# Side-chain choices in a nanobody designed against Vibrio TusB

Target, the Vibrio protein TusB (possibly a single domain of it): MLHIVQTAQALSEVSDAYQEGDQVLLVEDSVYVSHAQHPMFTILKPMDVSVLKEDALARGIFNRVSPSLCVVDFAGFVELTATHPTSLTWN

Starting binder, a nanobody of 120 residues: EVQLVESGGGLVQAGGSLRLSCAASGFTFSIAFMYWYRQAPGKEREWVAAISDGGRIAYADSVKGRFTISRDNSKNTVYLQMNSLKPEDTAVYYCNVLAYVSRRGAQHYWGQGTQVTVSS

Predicted structure:
Amino acid sequence: MLHIVQTAQALSEVSDAYQEGDQVLLVEDSVYVSHAQHPMFTILKPMDVSVLKEDALARGIFNRVSPSLCVVDFAGFVELTATHPTSLTWN
Amino acid sequence: EVQLVESGGGLVQAGGSLRLSCAASGFTFSIAFMYWYRQAPGKEREWVAAISDGGRIAYADSVKGRFTISRDNSKNTVYLQMNSLKPEDTAVYYCNVLAYVSRRGAQHYWGQGTQVTVSS
């Protein structure tokens, strides 16, 4: 299952639905959570999380994305959608 | 029901070109991500190209610069223009859609495929 997360406020619900083998992609405003100082950063720890590069760049935070997270560009986003049979979008 | 029908495959010489088409129905085409995959004999199916609902495009490295994906929302059709074809491009090519089945959930649907054969 691929979880496409658009807001930080959706992450508690995403965490509840997350299962082994799932992946999470932070897009839009949820990319702010990728900074290790963000109040919600620790919610990401048990999950396999990637950050969309273009959205982090657009928000001026790319250089502050935690090195513990994977960064993907649009081609990587497409590959994530292609490797999972289903995806959920959270906002 | 989702239906995807590929056409335009055939036999072509190396260095030649083909244009594949995929006619789509049974879902809201304008908001869907559309994909091309291929499967060569004895290999796993691989992603080739994708186009988002907003027209954002991505290609696999093996086809970048040679293949062009496009969509026509008025005809519910996605295309794959394949130029500078190589024998290693020989495969069954599949159209695929990531389509919503609920408010949050989307899943992949497959066409039957069209054969492309590139002779040396």

Residues are numbered sequentially along each chain, without antibody numbering conventions. All structures and changes in binding came from prediction, and none was measured.

The site combined a helix with an edge strand. Target Phe74, just before the helix, and the helical Ala75, Phe77, Val78, Glu79, Thr81 and Ala82 faced the binder's CDR1 and CDR2 loops and nearby framework. The binder's CDR3 loop ran along target Pro85 to Trp90, making backbone hydrogen bonds, while binder Arg56 formed a salt bridge with target Glu54.

Each trial modified the best design so far, called the incumbent. Edits always refer to the binder and were carried forward only when they produced a new incumbent.

## Trial 1: F29Y

F29Y added a hydroxyl to Phe29, a CDR1 residue with no persistent contact with the target. Predicted binding was greatly improved, and the variant became the incumbent. Tyr29 also stayed off the target, but binder Arg56 gained a salt bridge with target Asp55 and binder Tyr100 settled against target Thr89. The effect was presumably indirect, perhaps through loop conformation.

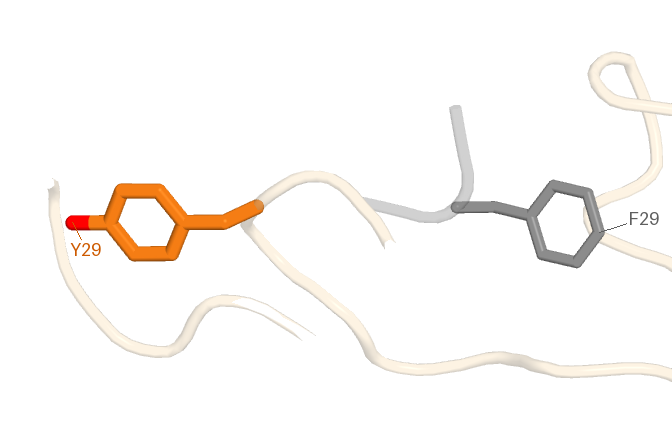
F29Y with the old binder overlaid on the new pose, old side chain gray and new orange; target residues, blue in these close-ups, are too distant to appear. Throughout, dashed lines are the polar contacts of just the one model drawn; the text counts only contacts that most of the models share.

## Trial 2: Y35F and Q107N

Y35F removed the hydroxyl of CDR1 Tyr35, which lay against target Val78 and hydrogen-bonded to Thr81. Q107N shortened a CDR3 residue that only grazed target Pro85 and Thr86. The predicted effect was strongly negative. Phe35 kept Val78 but lost the hydrogen bond, Asn107 remained peripheral, and binder His108 lost its bond to the backbone of target His84. The missing hydroxyl is a plausible cause, although the edits were not separated.

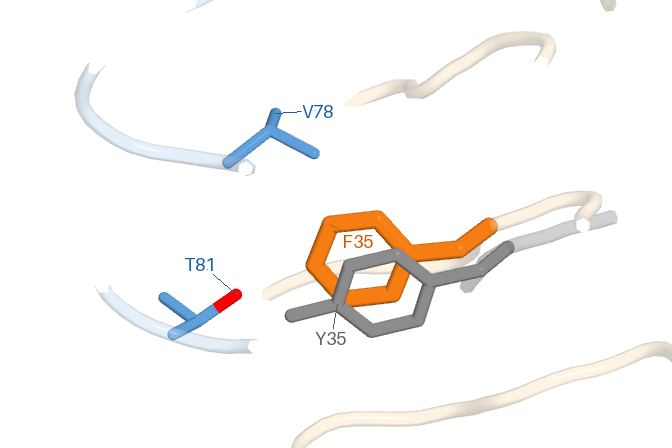
Y35F beside target Val78 and Thr81.

## Trial 3: F33M

In CDR1, Phe33 rested against target Phe74, Phe77 and Thr81. F33M exchanged its ring for a flexible nonpolar chain. Predicted binding was essentially unchanged, so the incumbent stayed. Met33 gave up Thr81 but reached both phenylalanines, suggesting that this patch did not require an aromatic partner.

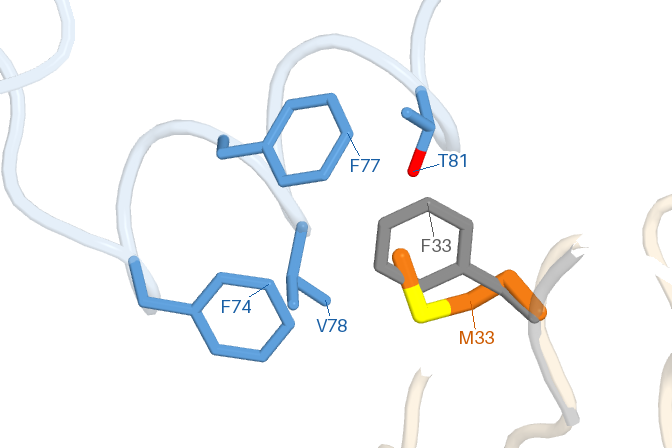
F33M with target Phe74, Phe77, Val78 and Thr81.

## Trial 4: F33Y

F33Y kept the ring that met target Phe74, Phe77 and Thr81 and added a hydroxyl. Predicted binding was sharply reduced. Tyr33 retained the phenylalanines but not Thr81, and binder Tyr100 no longer rested on target Thr89. Since methionine had given up Thr81 without penalty, the likelier problem was fitting a longer, polar-tipped ring into a hydrophobic patch.

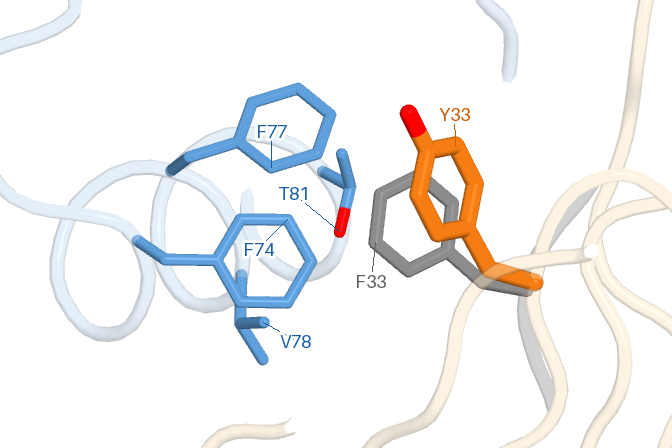
F33Y with target Phe74, Phe77, Val78 and Thr81.

## Trial 5: R56H

Arg56 in CDR2 paired with target Asp55 and also lay against Phe74. R56H substituted a shorter, mostly uncharged side chain. The predicted effect was large and negative. His56 preserved the Phe74 contact but made no salt bridge, probably lacking both the reach and the charge.

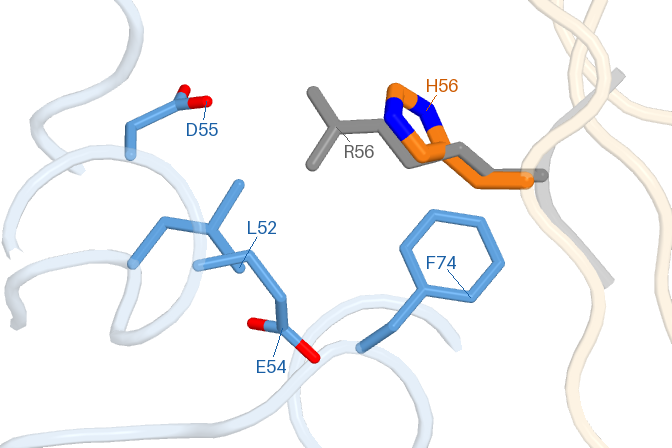
R56H near target Leu52, Glu54, Asp55 and Phe74.

## Trial 6: Y35W

Y35W placed a larger ring system where Tyr35 touched target Val78 and hydrogen-bonded to Thr81. Predicted binding was much reduced. Trp35 spread across Val78, Thr81 and Ala82 without the hydrogen bond. Binder Arg56 also lost its salt bridge, and binder Tyr100 its hydrogen bond and packing with target Thr89. The extra bulk may have shifted the whole binder.

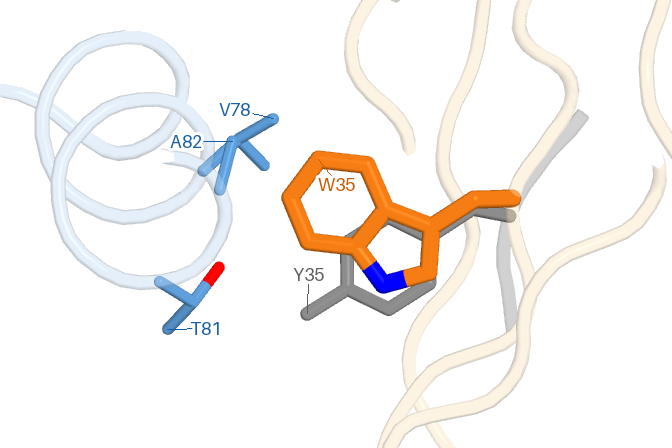
Y35W against target Val78, Thr81 and Ala82.

## Trial 7: R56L

R56L put a purely nonpolar side chain in place of the arginine that reached target Asp55 and Phe74. The predicted effect was negative. Leu56 still touched Phe74 but could not pair with Asp55. Its penalty was smaller than histidine's, perhaps because leucine better imitated the aliphatic stem of arginine.

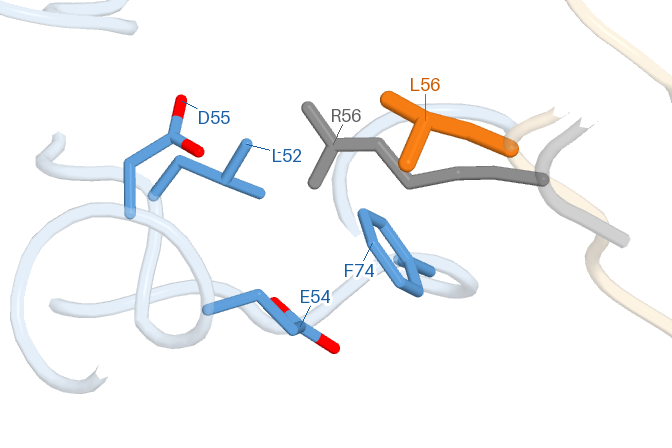
R56L near target Leu52, Glu54, Asp55 and Phe74.

## Trial 8: Y100W

Tyr100 in CDR3 both touched and hydrogen-bonded to target Thr89. With Y100W, predicted binding was greatly reduced. Trp100 kept the packing but not the hydrogen bond, and binder Arg56 lost its salt bridge. New contacts from binder Tyr37 to target Ala82 and binder Arg104 to target Leu88 did not compensate. Tyrosine's hydroxyl probably suited the polar threonine better than the indole did.

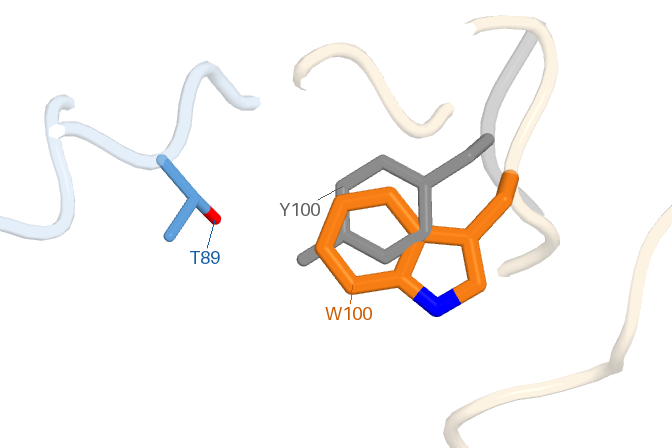
Y100W beside target Thr89.

## Trial 9: F33L

F33L offered a smaller, branched side chain in place of the ring contacting target Phe74, Phe77 and Thr81. The predicted effect was about neutral, and Phe33 was retained. Leu33 met Phe77 and Thr81 but not Phe74. As with methionine, partial coverage by a nonpolar side chain seemed sufficient.

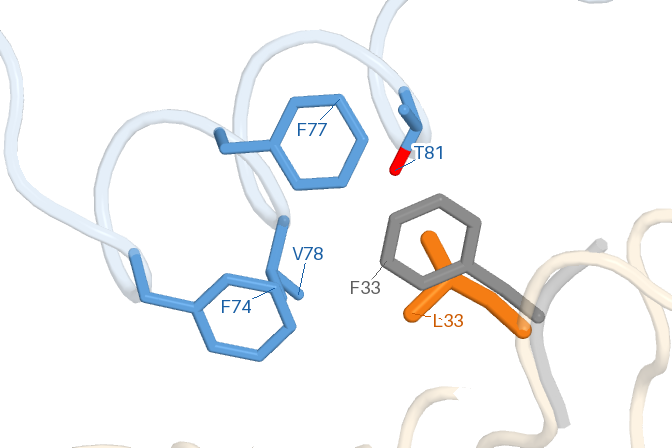
F33L with target Phe74, Phe77, Val78 and Thr81.

## Trial 10: R56V

R56V replaced the arginine spanning target Asp55 and Phe74 with a short, branched residue. Predicted binding was strongly reduced. Val56 touched Phe74 without a salt bridge. Binder Phe33 and Ala58 both lost Phe74, and binder Tyr100 lost its hydrogen bond, while binder Ala58 gained target Val78 and binder Arg104 gained target Leu88. Removing arginine's length and charge apparently unsettled the surrounding interface.

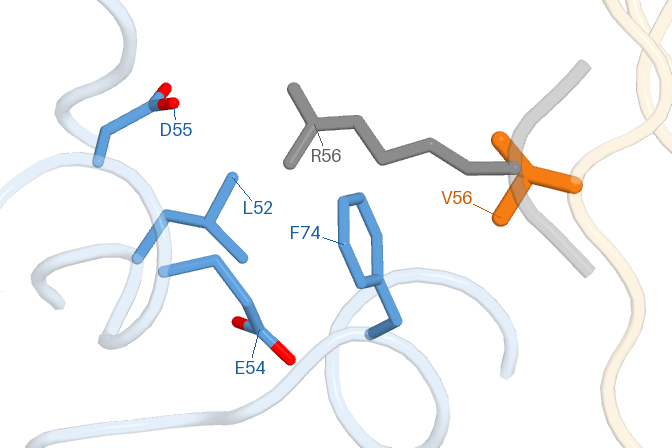
R56V near target Leu52, Glu54, Asp55 and Phe74.

## Trial 11: A58L and A106S

A58L enlarged a CDR2 residue lying against target Phe74 and Ala75. A106S added a hydroxyl to a CDR3 residue whose backbone bonded to that of target Ser87. Together they had a strongly negative predicted effect. Both positions kept their contacts, but binder Tyr100 and His108 lost hydrogen bonds to target Thr89 and His84, respectively. Crowding by leucine was possible, but neither edit could be singled out.

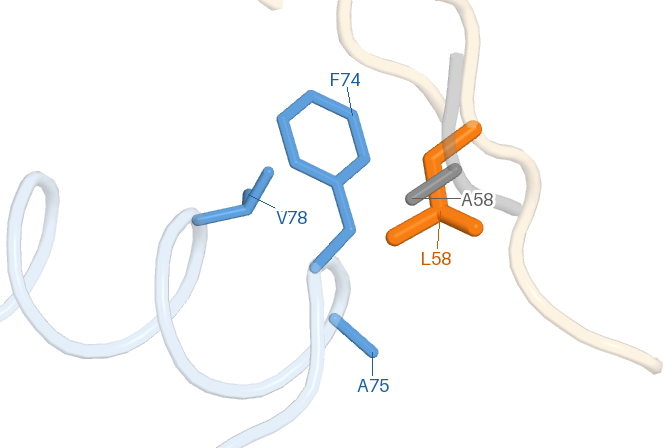
A58L beside target Phe74, Ala75 and Val78.

## Trial 12: F33W

F33W enlarged the ring that sat against target Phe74, Phe77 and Thr81. Predicted binding was reduced by a wide margin. Trp33 touched both phenylalanines and Val78, but not Thr81. Binder Ala58 lost target Ala75, binder Leu98 lost target Thr81, and binder Tyr100 lost its hydrogen bond. Taken with the other substitutions here, this suggested a size limit near that of phenylalanine.

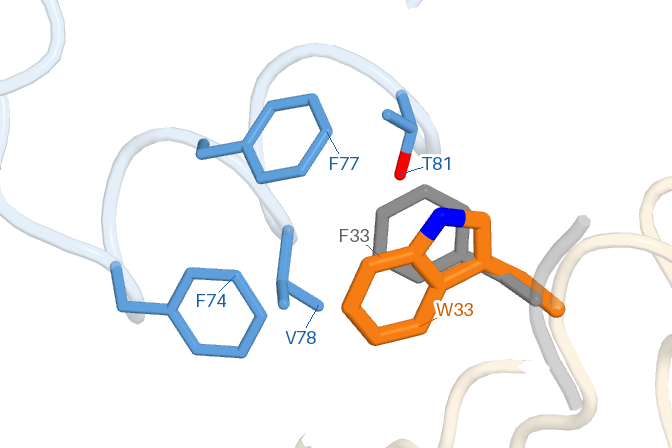
F33W with target Phe74, Phe77, Val78 and Thr81.

## Trial 13: Y35E and Y100N

Y35E and Y100N replaced two tyrosines with smaller polar residues. Tyr35 had engaged target Val78 and Thr81, and Tyr100 target Thr89. The predicted effect was heavily negative. Glu35 only brushed Val78, Asn100 made no lasting contact, and binder His108 lost its interactions with target His84 and Pro85. Polarity alone apparently could not replace a ring bearing a hydroxyl, though each edit's share was unknown.

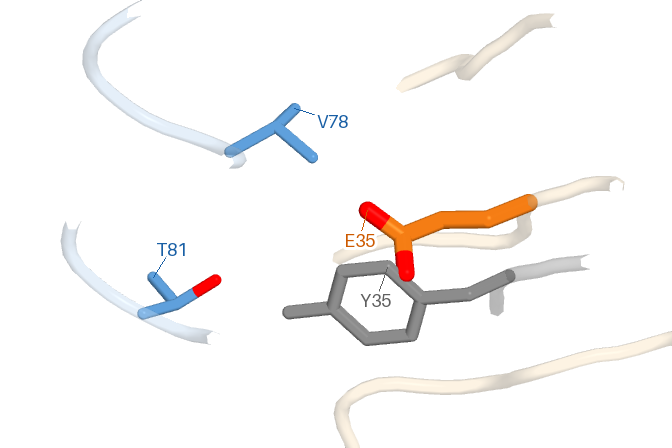
Y35E near target Val78 and Thr81.

## Trial 14: R104K

Arg104 in CDR3 made a backbone hydrogen bond with target Thr89 and lay along Thr89 and Trp90. R104K conserved its charge. Predicted binding was reduced. Lys104 kept both interactions with Thr89 but lost Trp90, suggesting that arginine's longer, flat-ended side chain was the better partner for the indole.

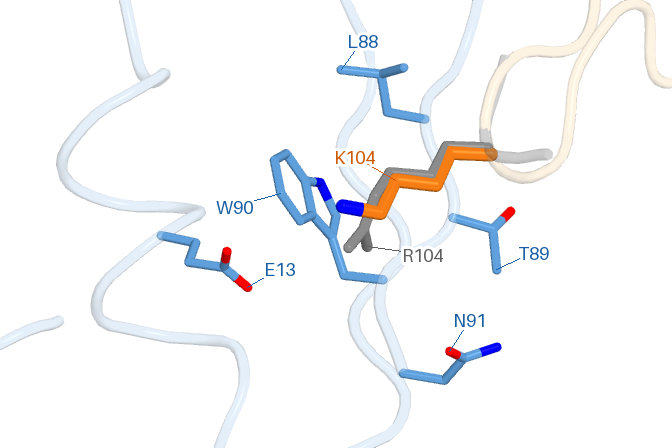
R104K with target Glu13, Leu88, Thr89, Trp90 and Asn91.

## Trial 15: S52D

S52D introduced an acid into CDR2, where Ser52 only skimmed target Phe74. Predicted binding was improved, giving a new incumbent that carried Tyr29 and Asp52. Asp52 sat more firmly against Phe74, and binder Ala58 gained target Val78. Closer packing may have helped, but aspartate is an unusual partner for a phenyl ring, and the contacts explained the result only partly. Binder Arg56 lost its salt bridge with target Asp55, so that pairing was evidently dispensable in this setting.

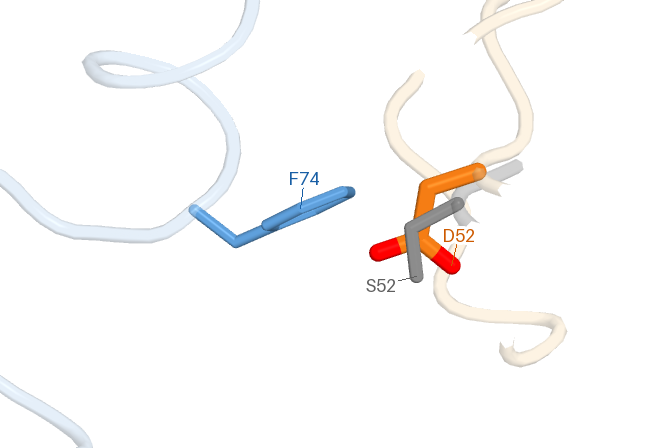
S52D beside target Phe74.

## Trial 16: I57T

I57T made CDR2 Ile57, which had only marginal contact with target Phe74, smaller and more polar. The predicted effect was negative. Thr57 remained marginal, binder Ala58 lost target Val78, and the salt bridge from binder Arg56 returned. Isoleucine may have helped support the loop, and the salt bridge by itself was again a poor guide to the outcome.

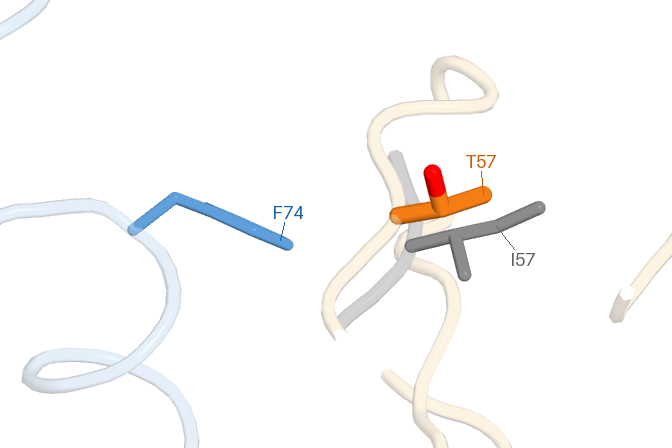
I57T near target Phe74.

## Trial 17: A32Y and G105L

A32Y enlarged a CDR1 residue that stood clear of the target. G105L added a side chain in CDR3, where glycine lightly touched target Ser87 and Leu88. Predicted binding was improved, and both edits joined the incumbent. Tyr32 reached target Ile4, and Leu105 nestled against target Thr86 and Leu88. Binder Arg56 regained its salt bridge, while binder Ala58 lost target Val78. Covering unused nonpolar surface probably helped, although either edit or both could have been responsible.

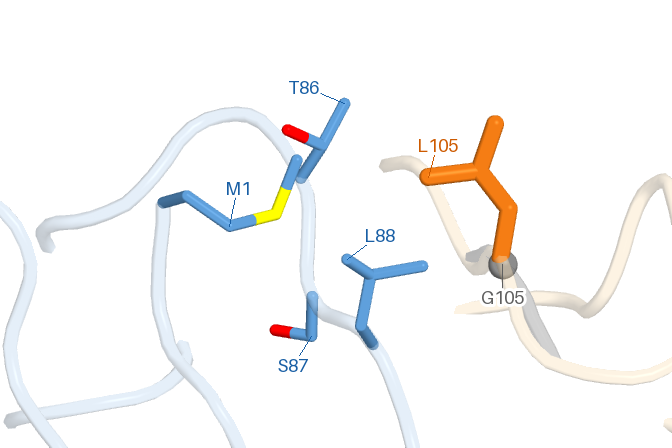
G105L with target Met1, Thr86, Ser87 and Leu88.

## Trial 18: D52K and A58M

D52K reversed the charge of the residue against target Phe74, and A58M lengthened the one against target Phe74 and Ala75. Predicted binding was reduced. Both kept those contacts, with Lys52 adding target Phe77 and Met58 adding Val78. Binder Tyr32 gained target Thr89, but binder Arg104 lost its packing there and binder Phe33 lost target Val78. The longer side chains may have displaced existing contacts, though size and charge could not be disentangled.

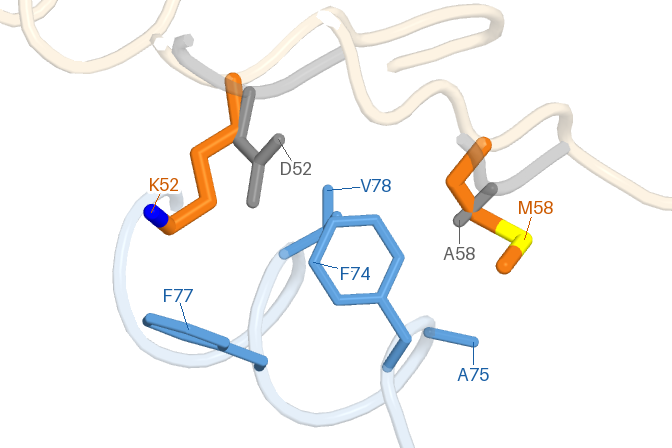
A58M and D52K with target Phe74, Ala75, Phe77 and Val78.

## Trial 19: Y35R

Y35R substituted a long, charged side chain for the tyrosine that covered target Val78 and hydrogen-bonded to Thr81. The predicted effect was negative. Arg35 bonded to Thr81 and the backbone of Val78 but lost the packing against Val78. Binder Tyr32 moved from target Ile4 to Phe77, and binder Trp47 lost a hydrogen bond to target Glu79. Hydrogen bonding alone seemed insufficient here without tyrosine's ring.

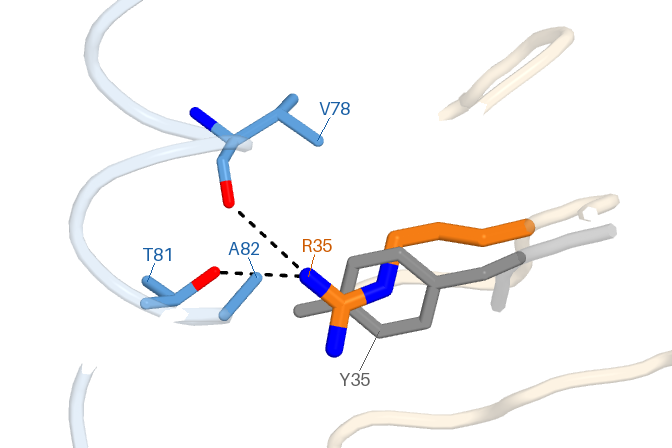
Y35R beside target Val78, Thr81 and Ala82.

## The final design

The best design was the one from trial 17, carrying F29Y, A32Y, S52D and G105L. Its predicted binding was greatly improved over the start, and its interface was modelled with confidence.

Final sequence: EVQLVESGGGLVQAGGSLRLSCAASGFTYSIYFMYWYRQAPGKEREWVAAIDDGGRIAYADSVKGRFTISRDNSKNTVYLQMNSLKPEDTAVYYCNVLAYVSRRLAQHYWGQGTQVTVSS

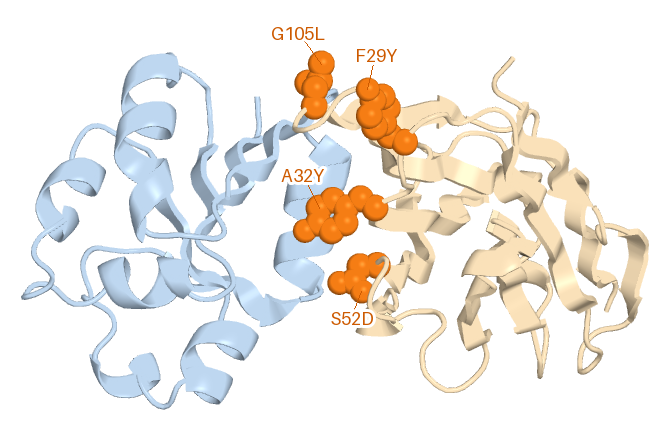
The final complex, with the target pale blue, the binder pale orange and the side chains that differ from the start as orange spheres.

## What the predictions favored for TusB

Around target Phe74, Phe77 and Val78, the predictions favored closely fitted packing. Binder position 33 accepted phenylalanine, methionine or leucine, but not tyrosine or tryptophan. Position 35 did best with tyrosine, which combined a ring against Val78 with a hydrogen bond to Thr81. Binder Trp47, Ala50 and Leu98 completed the contacts with this helix.

In CDR2, the preferred residues were Asp52, Arg56, Ile57 and Ala58. Arginine outperformed every shorter, uncharged replacement, although its salt bridge with target Asp55 came and went. Larger residues at 58 appeared only in unfavorable pairs, making alanine the cautious choice.

Along the target's edge strand, the favored designs kept backbone bonds from binder Arg104 and Ala106, with Tyr100 hydrogen-bonded to target Thr89, the Arg104 side chain against target Trp90, and binder His108 bonded to the backbone of target Thr81 and His84. Binder Tyr32 and Leu105, as a pair, extended the interface over target Ile4, Thr86 and Leu88, while binder Tyr29 helped without touching the target.

Overall, the predictions favored adding nonpolar contact where there was room at the margins. They argued against enlarging the aromatic residues already at the interface or giving up either the ring or the hydroxyl of the tyrosines facing the target's threonines.